User: How can a nanobody cover a surface where aromatic rings, which favor burial, sit beside lysines, whose charges need water or a partner? The site is on the alpha-type protein kinase domain of Dictyostelium discoideum myosin heavy chain kinase B.

Target: DPYTTTAQWTCTATLVKVEPVPFAEGAFRKAYHTLDLSKSGASGRYVSKIGKKPTPRPSYFEDVKMQMIAKKWADKYNSFKPPKKIEFLQSCVLEFVDRTSSDLICGAEPYVEGQYRKYNNNSGFVSNDERNTPQSFSHFTYEHSNHQLLIIDIQGVGDHYTDPQIHTYDGVGFGIGNLGQKGFEKFLDTHKCNAICQYLNLQSI

Starting nanobody: QLQLVESGGGLVQAGGSMRLSCAASRNVTLYELGWHRQAPGKQRELVAKIFSRVTYYADSVKGRFTISRDNTKNTVYLQMNSLKVEDTAVYYCAADDLFSLPRYWGQGTQVTVSS

Modelled complex:
């Protein structure tokens, strides 16, 4: 339920299997295939993201919050009936309670088959991959927040996105990746409005 | 905890006008405020929303409904003109902090448009 009266966490217990060898690795985390044993078929396939270095427990929860805020913004974007609809994956935090280790926690999200792509980033990069939707979505968030918020680091498989970064005008919250007004400036320096921006009647920038 | 209280609903003849109000229990200047409606047997749908100077209207109400807000009274309004029978629904006020997850709802007010 994306529309609650308060921010609330739900907690359930389930059995999972995490593959012992990562299938991908980034600068800060390794990715592992994960099965939720309470489900069958594709709906039980997940990705666990485990930090290479010790990471404070609150950071995992804040990353999920940021992605869920981005998911709320994708729903807003889709309500304007763009040519292609988008979705941010529903992420969660996994804590391993049946191990003797004191610090087993990770992020998790549904597995999506396909070619993973990074379409833009928090420093103004725009991919050469011919997809107008990522740039138009970022632009949409900037305009429809009255220039107070910008969702960037659009990446994923097709129109299924994950691991976003949010910049805010005041630079407060959303981790060290929130570059504040400098993040806005970097986006504006390289963004070129496209046909989807025009279709959504976004102000030219 | 933010509380929202709707008022202004009731019975109106088709072609008529009605103004809904929603009072918030605290400052909502930094919130997106909106109106949703739910007709019998249908899912709740967005009618209109406003944040700062940016507004949105569902296609079915464009040109007939106007959303506005008075930040000094922490109140959002929905002016409904040229009402049609299909506008009959329970209308809900919503407040959404765009920078976080919580969304707040009022209890709803019934609007009935008779032919």
């Amino acid at each position: 339920d994306p529309y609650t009266t308060t921010a609330q966490w739900t907690c359930t217990a389930t059995l999972v299997k995490v593959e012992p060898v990562p299938f991908a690795e980034g600068a800060f985390r390794k990715a592992y295939h994960t099965l939720d044993l309470s489900k069958s078929g594709a709906s039980g396939r997940y990705v666990s993201k485990i930090g290479k270095k010790p990471t404070p427990r609150p950071s995992y929860f804040e990353d999920v919050k940021m992605q869920m805020i981005a998911k709320k913004w994708a729903d807003k974007y889709n309500s304007f009936k763009p040519p292609k609809k988008i979705e941010f994956l529903q992420s969660c935090v996994l804590e391993f309670v049946d191990r003797t280790s004191s610090d087993l926690i990770c992020g998790a999200e549904p597995y999506v088959e396909g070619q993973y792509r990074k379409y833009n980033n928090n420093s103004g990069f725009v991919s050469n991959d011919e997809r107008n939707t990522p740039q138009s979505f970022s632009h949409f968030t900037y305009e429809h927040s009255n220039h107070q918020l910008l969702i960037i680091d659009i990446q994923g498989v097709g129109d299924h996105y994950t691991d976003p970064q949010i910049h805010t005008y005041d630079g407060v919250g959303f981790g060290i990746g929130n570059l504040g007004q400098k993040g806005f400036e970097k986006f504006l320096d390289t963004h070129k409005c496209n046909a989807i921006c025009q279709y959504l009647n976004l102000q030219s920038i | 905890q933010l509380q929202l209280v709707e008022s202004g609903g009731g019975l109106v003849q088709a072609g008529g006008s009605m103004r809904l109000s929603c009072a918030a229990s605290r400052n909502v200047t930094l919130y997106e405020l909106g109106w949703h409606r739910q007709a019998p047997g249908k899912q709740r749908e967005l009618v209109a929303k406003i944040f700062s100077r940016v507004t949105y209207y569902a296609d079915s109400v464009k040109g007939r409904f106007t959303i506005s807000r008075d930040n000094t009274k922490n109140t959002v309004y929905l002016q409904m003109n040229s009402l049609k029978v299909e506008d009959t629904a329970v209308y809900y006020c919503a407040a959404d902090d765009l920078f976080s997850l919580p969304r707040y709802w009022g209890q709803g007010t019934q609007v009935t448009v008779s032919s």

Model: We can compare each variant with the parent, the best design so far. Every structure and outcome here reflects a model's prediction of the interface, not a laboratory measurement. Swaps are always in the binder, numbered sequentially rather than by an antibody scheme.

User: What does p.Val54Leu do in CDR2?

Model: It comes out far ahead in the prediction and becomes the parent. The starting nanobody cannot be placed reliably, whereas Leu54 rests against target Phe80, Phe140 and His144. Leucine's extra reach may suit this aromatic patch, though there are no dependable earlier contacts to compare.

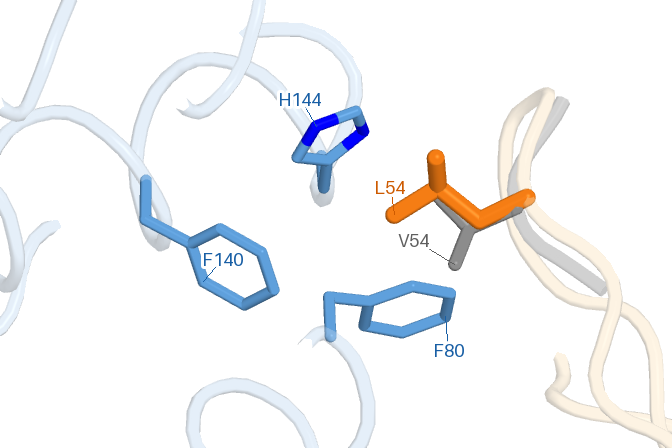
The p.Val54Leu swap beside target Phe80, Phe140 and His144, with the old binder laid onto the new pose, the old side chain gray, the new orange and target residues blue. These views use one predicted model apiece and draw its polar contacts as dashes; the text goes by what most predictions agree on, which may be fewer bonds.

User: What about p.Arg53Ser + p.Tyr56Ile + p.Asp97Ser + p.Phe99Leu?

Model: This variant is less likely to bind, by the model, so the parent stays. In CDR2, Ser53 loses arginine's salt bridge to target Glu143 and its contacts with His144 and Asn201. In CDR3, Leu99 keeps target Leu149 but gives up Gln148 and Thr168. The pose also shifts, and no single swap can be blamed.

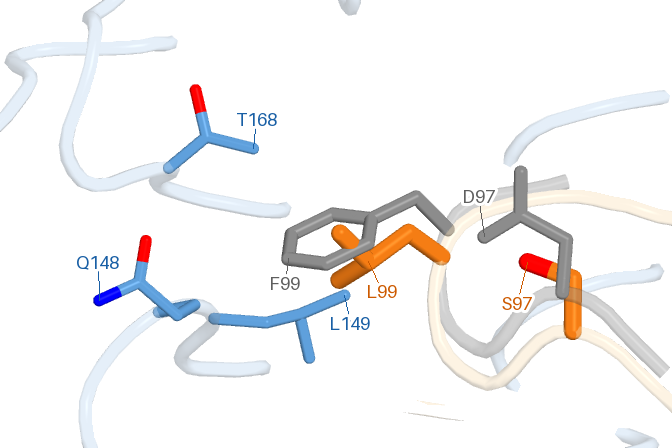
The p.Phe99Leu + p.Asp97Ser swaps, with target Gln148, Leu149 and Thr168.

User: And p.Phe51Leu + p.Leu54Ala + p.Tyr56Asn + p.Leu98Ile?

Model: The set is predicted to be damaging and is dropped. Ala54 reaches only Phe80 of the target's aromatic patch, while Leu51, also in CDR2, trades target Phe80 for Trp73. Thinner packing may outweigh Asn56's new hydrogen bond to the backbone of target Ser79.

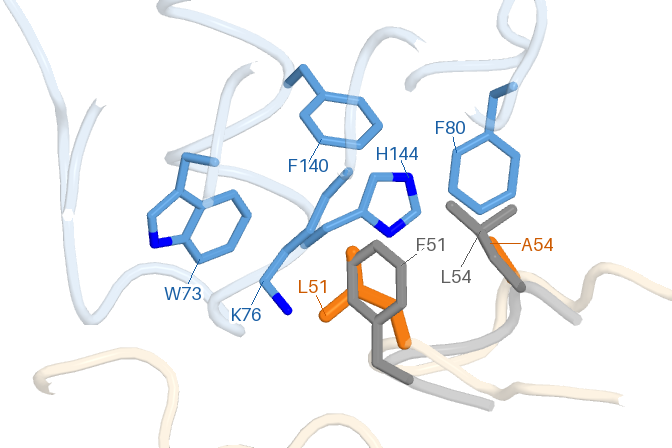
The p.Phe51Leu + p.Leu54Ala swaps, with target Trp73, Lys76, Phe80, Phe140 and His144.

User: How does p.Phe51Leu + p.Tyr56Ile + p.Asp97Ser + p.Phe99Leu fare?

Model: It is predicted to be advantageous, and all four swaps enter the parent. Leu51 adds target Trp73 to phenylalanine's contacts, and Ile56 lies against target Ser79 and Phe80, where tyrosine only grazes Ser79. Binder Asp96 gains salt bridges to target Lys72 and Lys76. Three of these swaps also appear in the variant containing p.Arg53Ser, so the difference lies in adding Leu51, keeping Arg53, or both.

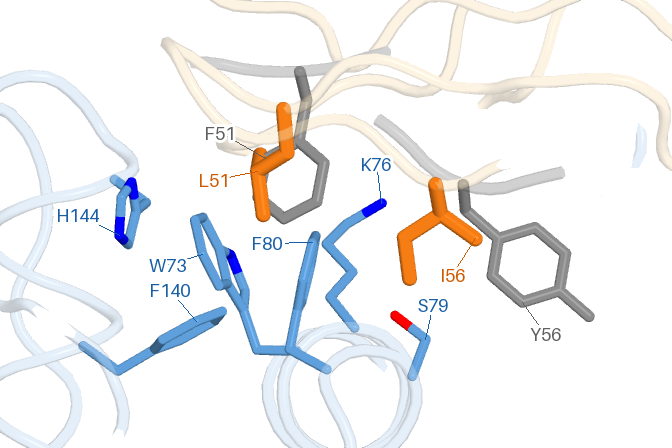
The p.Phe51Leu + p.Tyr56Ile swaps, with target Trp73, Lys76, Ser79 and Phe80.

User: What happens with p.Pro102Asp + p.Arg103Tyr in CDR3?

Model: The pair comes out slightly ahead in the prediction and is carried forward. Both old residues merely brush the target, as does Asp102, but Tyr103 forms a backbone-to-backbone hydrogen bond with target Thr5. Binder Leu101 and Tyr104 gain packing on target Ala7 and Thr4, respectively, and Thr29 in CDR1 bonds to target Asn146. The loop may lie better along the target's N-terminal stretch.

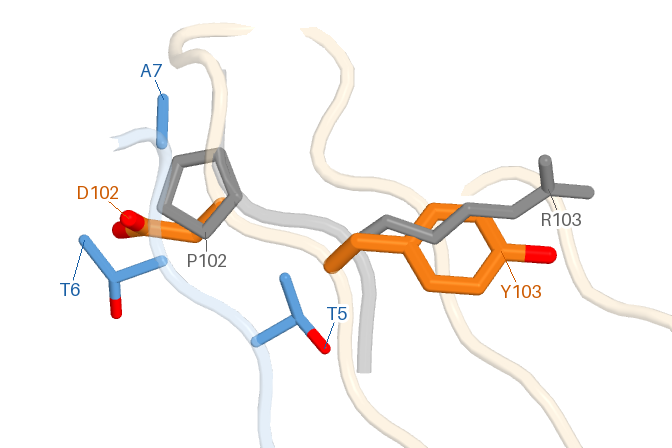
The p.Arg103Tyr + p.Pro102Asp swaps, with target Thr5, Thr6 and Ala7.

User: And p.Leu54His + p.Asp96Ser + p.Leu99Phe + p.Tyr103His?

Model: This variant is far less likely to bind, by the model, and is set aside. Ser96 replaces the salt bridges to target Lys72 and Lys76 with a hydrogen bond to Lys72, and His103 loses the bond to target Thr5. His54 keeps leucine's partners and Phe99 adds packing. Removing the charge beside the lysines is a plausible cause, though it is not isolated.

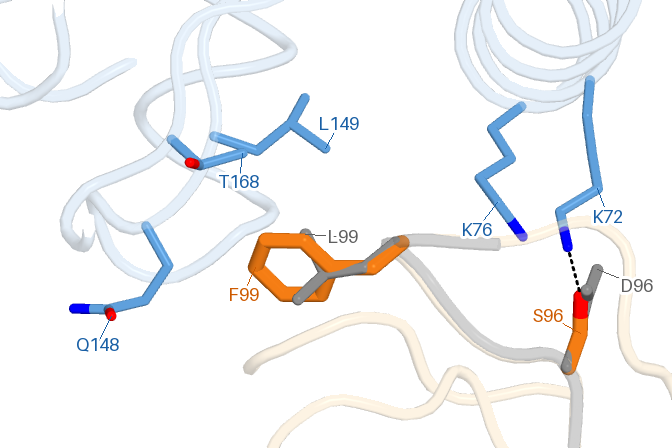
The p.Leu99Phe + p.Asp96Ser swaps, with target Lys72, Lys76, Gln148, Leu149 and Thr168.

User: What about p.Leu54Gly + p.Tyr103Phe?

Model: It falls far behind in the prediction, so the parent stands. Phe103 preserves the backbone bond to target Thr5, while Gly54 loses the packing against target Phe80 and His144. That casts suspicion on glycine, although tyrosine's hydroxyl disappears too.

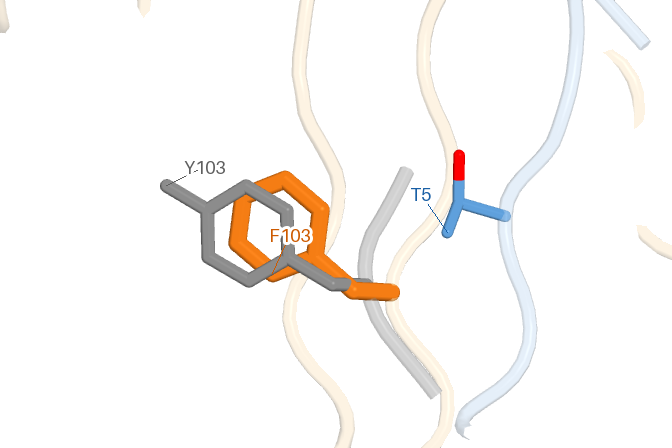
The p.Tyr103Phe swap, with target Thr5.

User: And p.Ser52Gly + p.Leu54Gly, both in CDR2?

Model: The pair is predicted to be tolerated, about level with the parent, which stays. Gly52 loses serine's hydrogen bond to target His144, and Gly54 only skims target Phe80 and His144. Leucine at 54 is therefore dispensable in some settings. Two glycines might let the loop settle differently, but the contacts do not establish why.

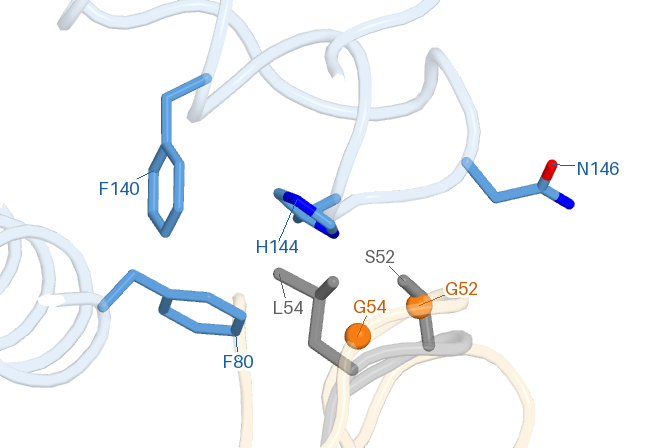
The p.Leu54Gly + p.Ser52Gly swaps, with target Phe80, Phe140, His144 and Asn146.

User: How about p.Arg53Ser + p.Ile56Ala + p.Ser97Gly + p.Tyr103Val?

Model: The prediction is essentially unchanged, and none is kept. The salt bridge to target Glu143 goes and packing at 56 fades, while binder Lys49 picks up target Ser79 and Phe80, perhaps compensating. Gly97 and Val103 retain bonds to target Lys72 and Thr5, respectively, which use the binder's backbone rather than its side chains.

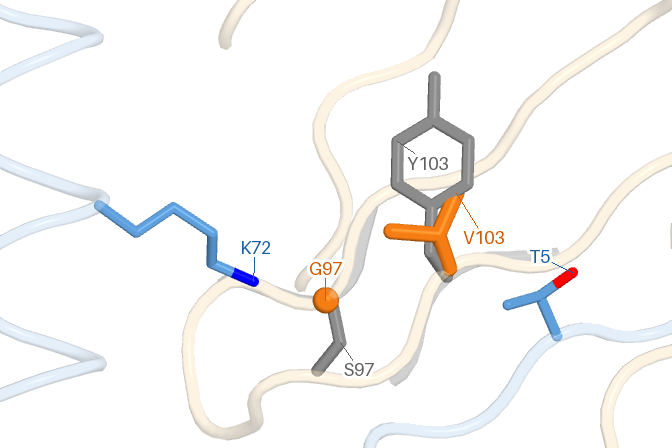
The p.Tyr103Val + p.Ser97Gly swaps, with target Thr5 and Lys72.

User: What does p.Arg53Asn + p.Leu99Trp do?

Model: It is about as likely to bind, by the model, so the parent remains. Asn53 gives up arginine's polar contacts, and Trp99 only grazes target Ile69, Leu149 and Phe174, where leucine sits against Leu149. The salt bridge to target Glu143 again looks optional.

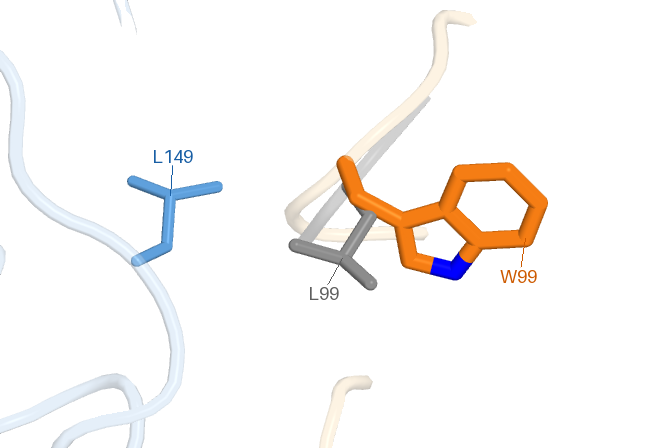
The p.Leu99Trp swap, with target Leu149.

User: And p.Tyr104Gln, at the end of CDR3?

Model: It is predicted to be tolerated, without a gain, and is not adopted. Tyrosine's packing on target Thr4 gives way to light contact with Thr4 and Thr6. New hydrogen bonds from the binder's framework to the target's N-terminal backbone may offset that.

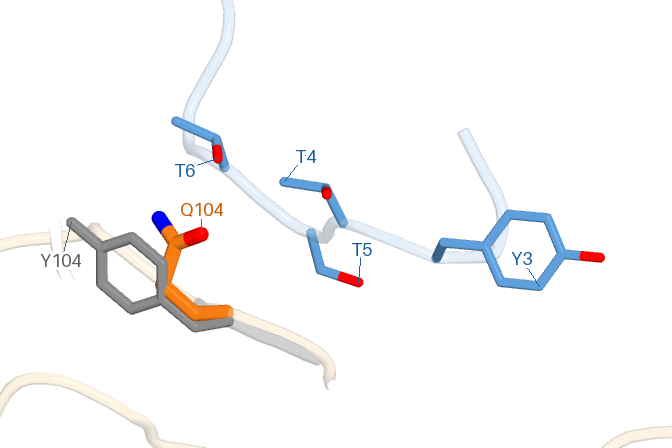
The p.Tyr104Gln swap, with target Tyr3, Thr4, Thr5 and Thr6.

User: What about p.Ser52Gly alone?

Model: It comes out behind in the prediction, so Ser52 stays. Serine hydrogen-bonds to target His144 and nestles against it, whereas glycine hardly reaches it. Since the same swap is tolerated alongside p.Leu54Gly, its cost seems to depend on the rest of the loop.

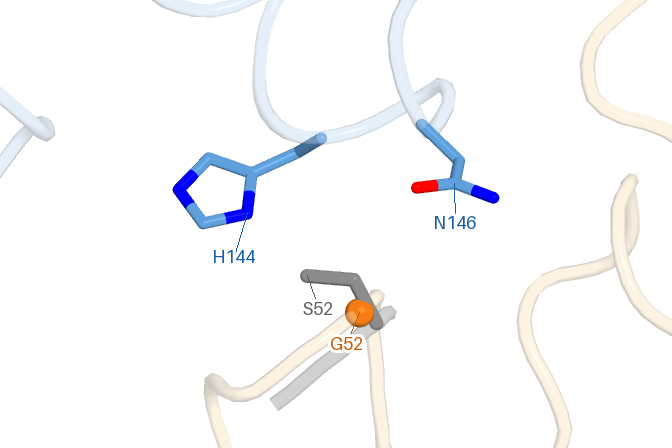
The p.Ser52Gly swap, with target His144 and Asn146.

User: How does p.Leu51Trp + p.Arg53Lys + p.Ser100Trp + p.Asp102Ser fare?

Model: It is predicted to be severely damaging and is discarded. Lys53 keeps arginine's charge but none of its steady contacts, and Trp100 in CDR3 loses serine's backbone bond to target Lys72. Trp51 retains leucine's partners and adds target Phe80, while Ser102 meets target Thr6. Two bulky rings may be hard to accommodate, but the four effects cannot be separated.

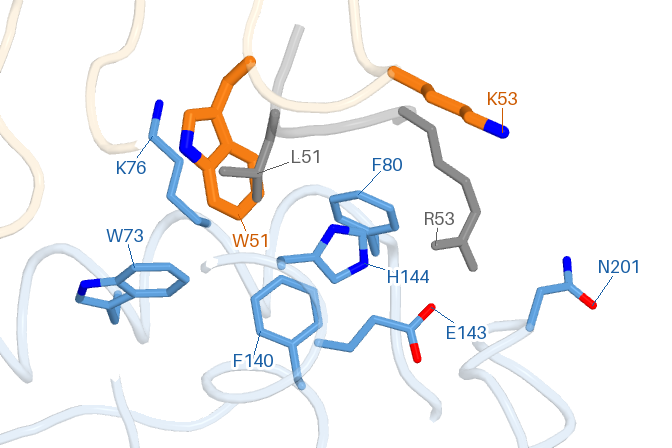
The p.Leu51Trp + p.Arg53Lys swaps, with target Trp73, Phe80, Glu143, His144 and Asn201.

User: And p.Asp102Trp?

Model: It comes out about even in the prediction, leaving the parent in place. Tryptophan leans on target Thr5 and Gln8, where aspartate makes little contact, but binder Tyr103 loses its backbone bond to Thr5. The gain and loss may cancel.

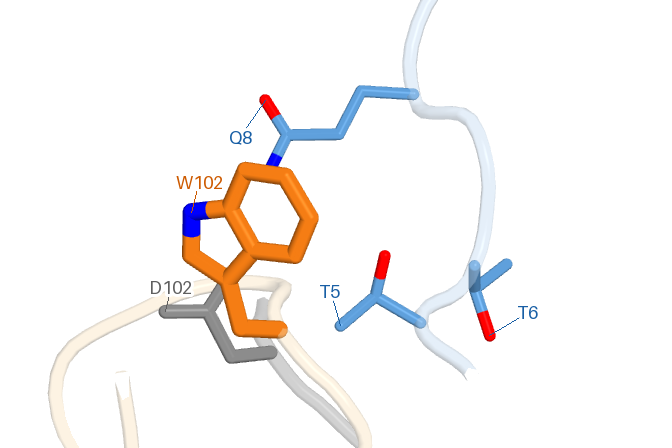
The p.Asp102Trp swap, with target Thr5 and Gln8.

User: What about p.Leu98Tyr + p.Leu101Phe in CDR3?

Model: The pair is predicted to be tolerated, with no advantage to carry forward. Tyr98 keeps target Trp73 and Lys76 and adds Lys72, while Phe101 covers target Ala7, Met68 and Ile69 just as leucine does. The rings appear to do much the same nonpolar job.

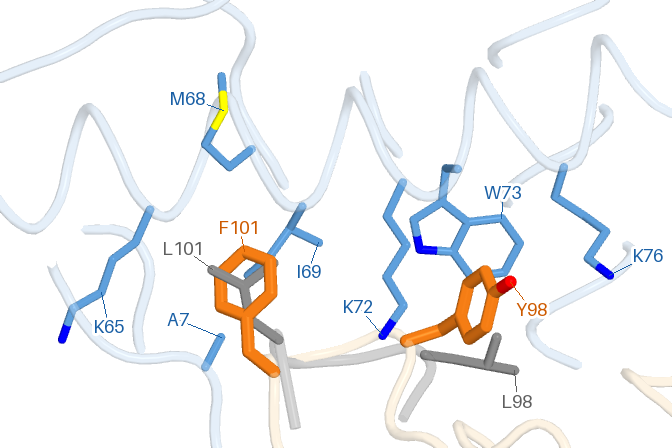
The p.Leu98Tyr + p.Leu101Phe swaps, with target Ala7, Met68, Ile69, Lys72, Trp73 and Lys76.

User: And p.Asp96Glu?

Model: Binding is about equally likely, by the model, and Asp96 stays. Glutamate keeps the salt bridges to target Lys72 and Lys76, suggesting that charge matters more here than side-chain length.

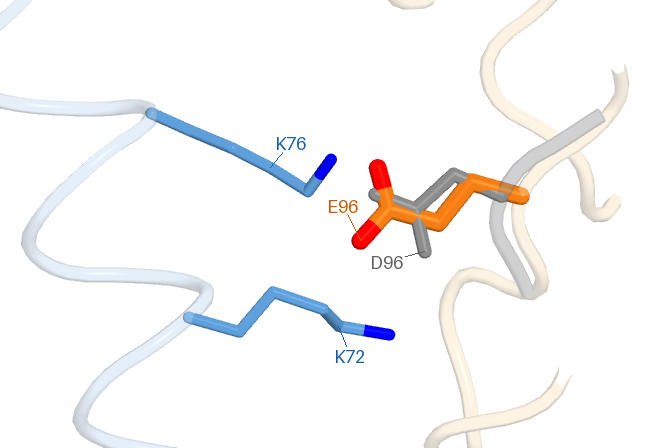
The p.Asp96Glu swap, with target Lys72 and Lys76.

User: What happens with p.Ser52Thr + p.Leu54Trp?

Model: It lands far behind in the prediction and is dropped. Thr52 touches target Asn146 instead of bonding to His144, and Trp54 exchanges target Phe80 for Glu143 while keeping His144. Added bulk may disturb how CDR2 sits, though either swap could be responsible.

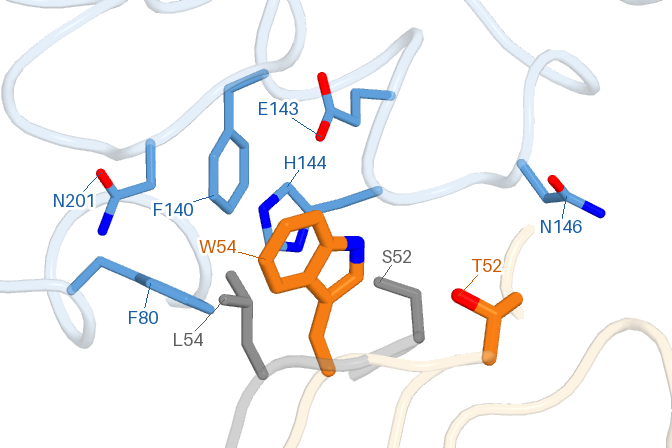
The p.Leu54Trp + p.Ser52Thr swaps, with target Phe80, Glu143, His144 and Asn146.

User: And p.Leu54Tyr + p.Leu98Gln?

Model: This variant is much less likely to bind, by the model, so the parent holds. Tyr54 keeps leucine's partners and adds hydrogen bonds to target Glu143 and the Asn201 backbone, so its contacts do not explain the drop. Gln98 stays on target Trp73 but trades Lys76 for Ser145, and binder Glu32 and Leu51 also lose packing on that lysine. Placing a polar amide against the target's tryptophan may contribute.

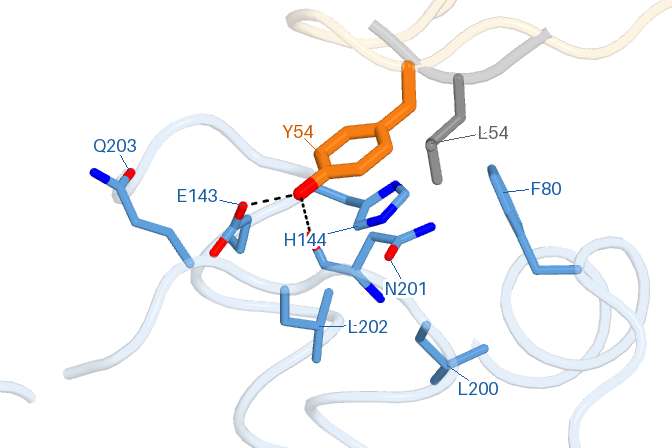
The p.Leu54Tyr swap, with target Phe80, Glu143, His144 and Asn201.

User: How about p.Arg53Ser + p.Ser97Asp + p.Leu98Ile + p.Tyr103Val?

Model: The combination is predicted to be damaging and is not kept. Ser53 loses arginine's contacts, Ile98 exchanges target Lys76 for Ser145, and Val103 bonds to target Thr6 instead of Thr5. Asp97 retains the backbone bond to target Lys72. Ser53 and Val103 are tolerated in another combination, which points tentatively to 97, 98 or the swaps' joint effect.

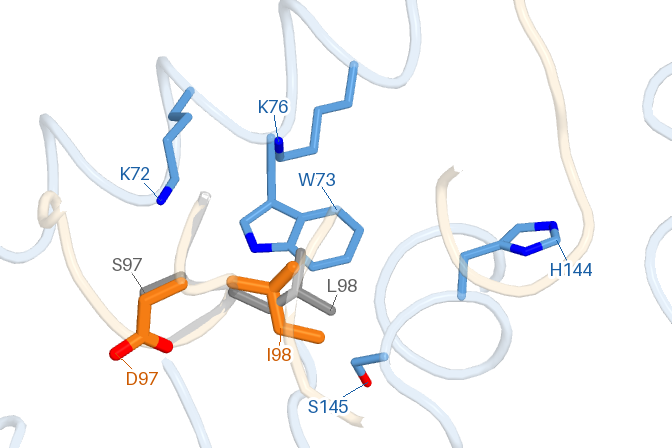
The p.Leu98Ile + p.Ser97Asp swaps, with target Lys72, Trp73, Lys76, His144 and Ser145.

User: Which design is best overall?

Model: The parent carrying p.Phe51Leu + p.Val54Leu + p.Tyr56Ile + p.Asp97Ser + p.Phe99Leu + p.Pro102Asp + p.Arg103Tyr. It comes out far ahead of the start in the prediction, with a confidently modelled interface.

Final sequence: QLQLVESGGGLVQAGGSMRLSCAASRNVTLYELGWHRQAPGKQRELVAKILSRLTIYADSVKGRFTISRDNTKNTVYLQMNSLKVEDTAVYYCAADSLLSLDYYWGQGTQVTVSS

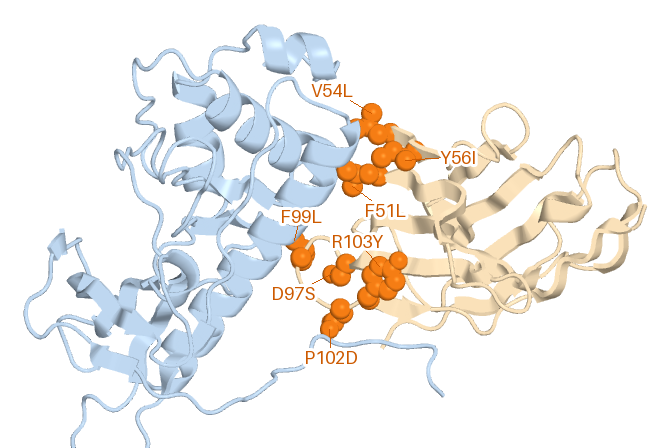
The whole final complex, with the target pale blue, the binder pale orange and side chains that differ from the start as orange spheres.

User: What does this target want from a binder?

Model: The predictions favor medium-sized nonpolar side chains in CDR2, with Leu51, Leu54 and Ile56 together covering target Trp73, Phe80, Phe140 and His144, and Ser52 bonding to that histidine. Leucine over valine at 54 and serine over glycine at 52 are supported by single swaps, although paired glycines are tolerated.

In CDR3, they favor an acid of either length at 96, facing target Lys72 and Lys76, and leucine or an aromatic residue at 98 and 101. Backbone hydrogen bonds from binder 97, 98 and 100 engage the same target helix, while Tyr103 and framework Trp105 pair with the target's N-terminal stretch. Binder positions 53, 99, 102 and 104 accept quite different side chains in at least some settings.

The predictions disfavor combinations that put rings at 54, tryptophans at 51 and 100, isoleucine or glutamine at 98, or serine in place of the acid at 96, though none of those swaps is tested alone. Overall, they favor covering the aromatic patch and pairing the lysines over simply adding bulk or contacts.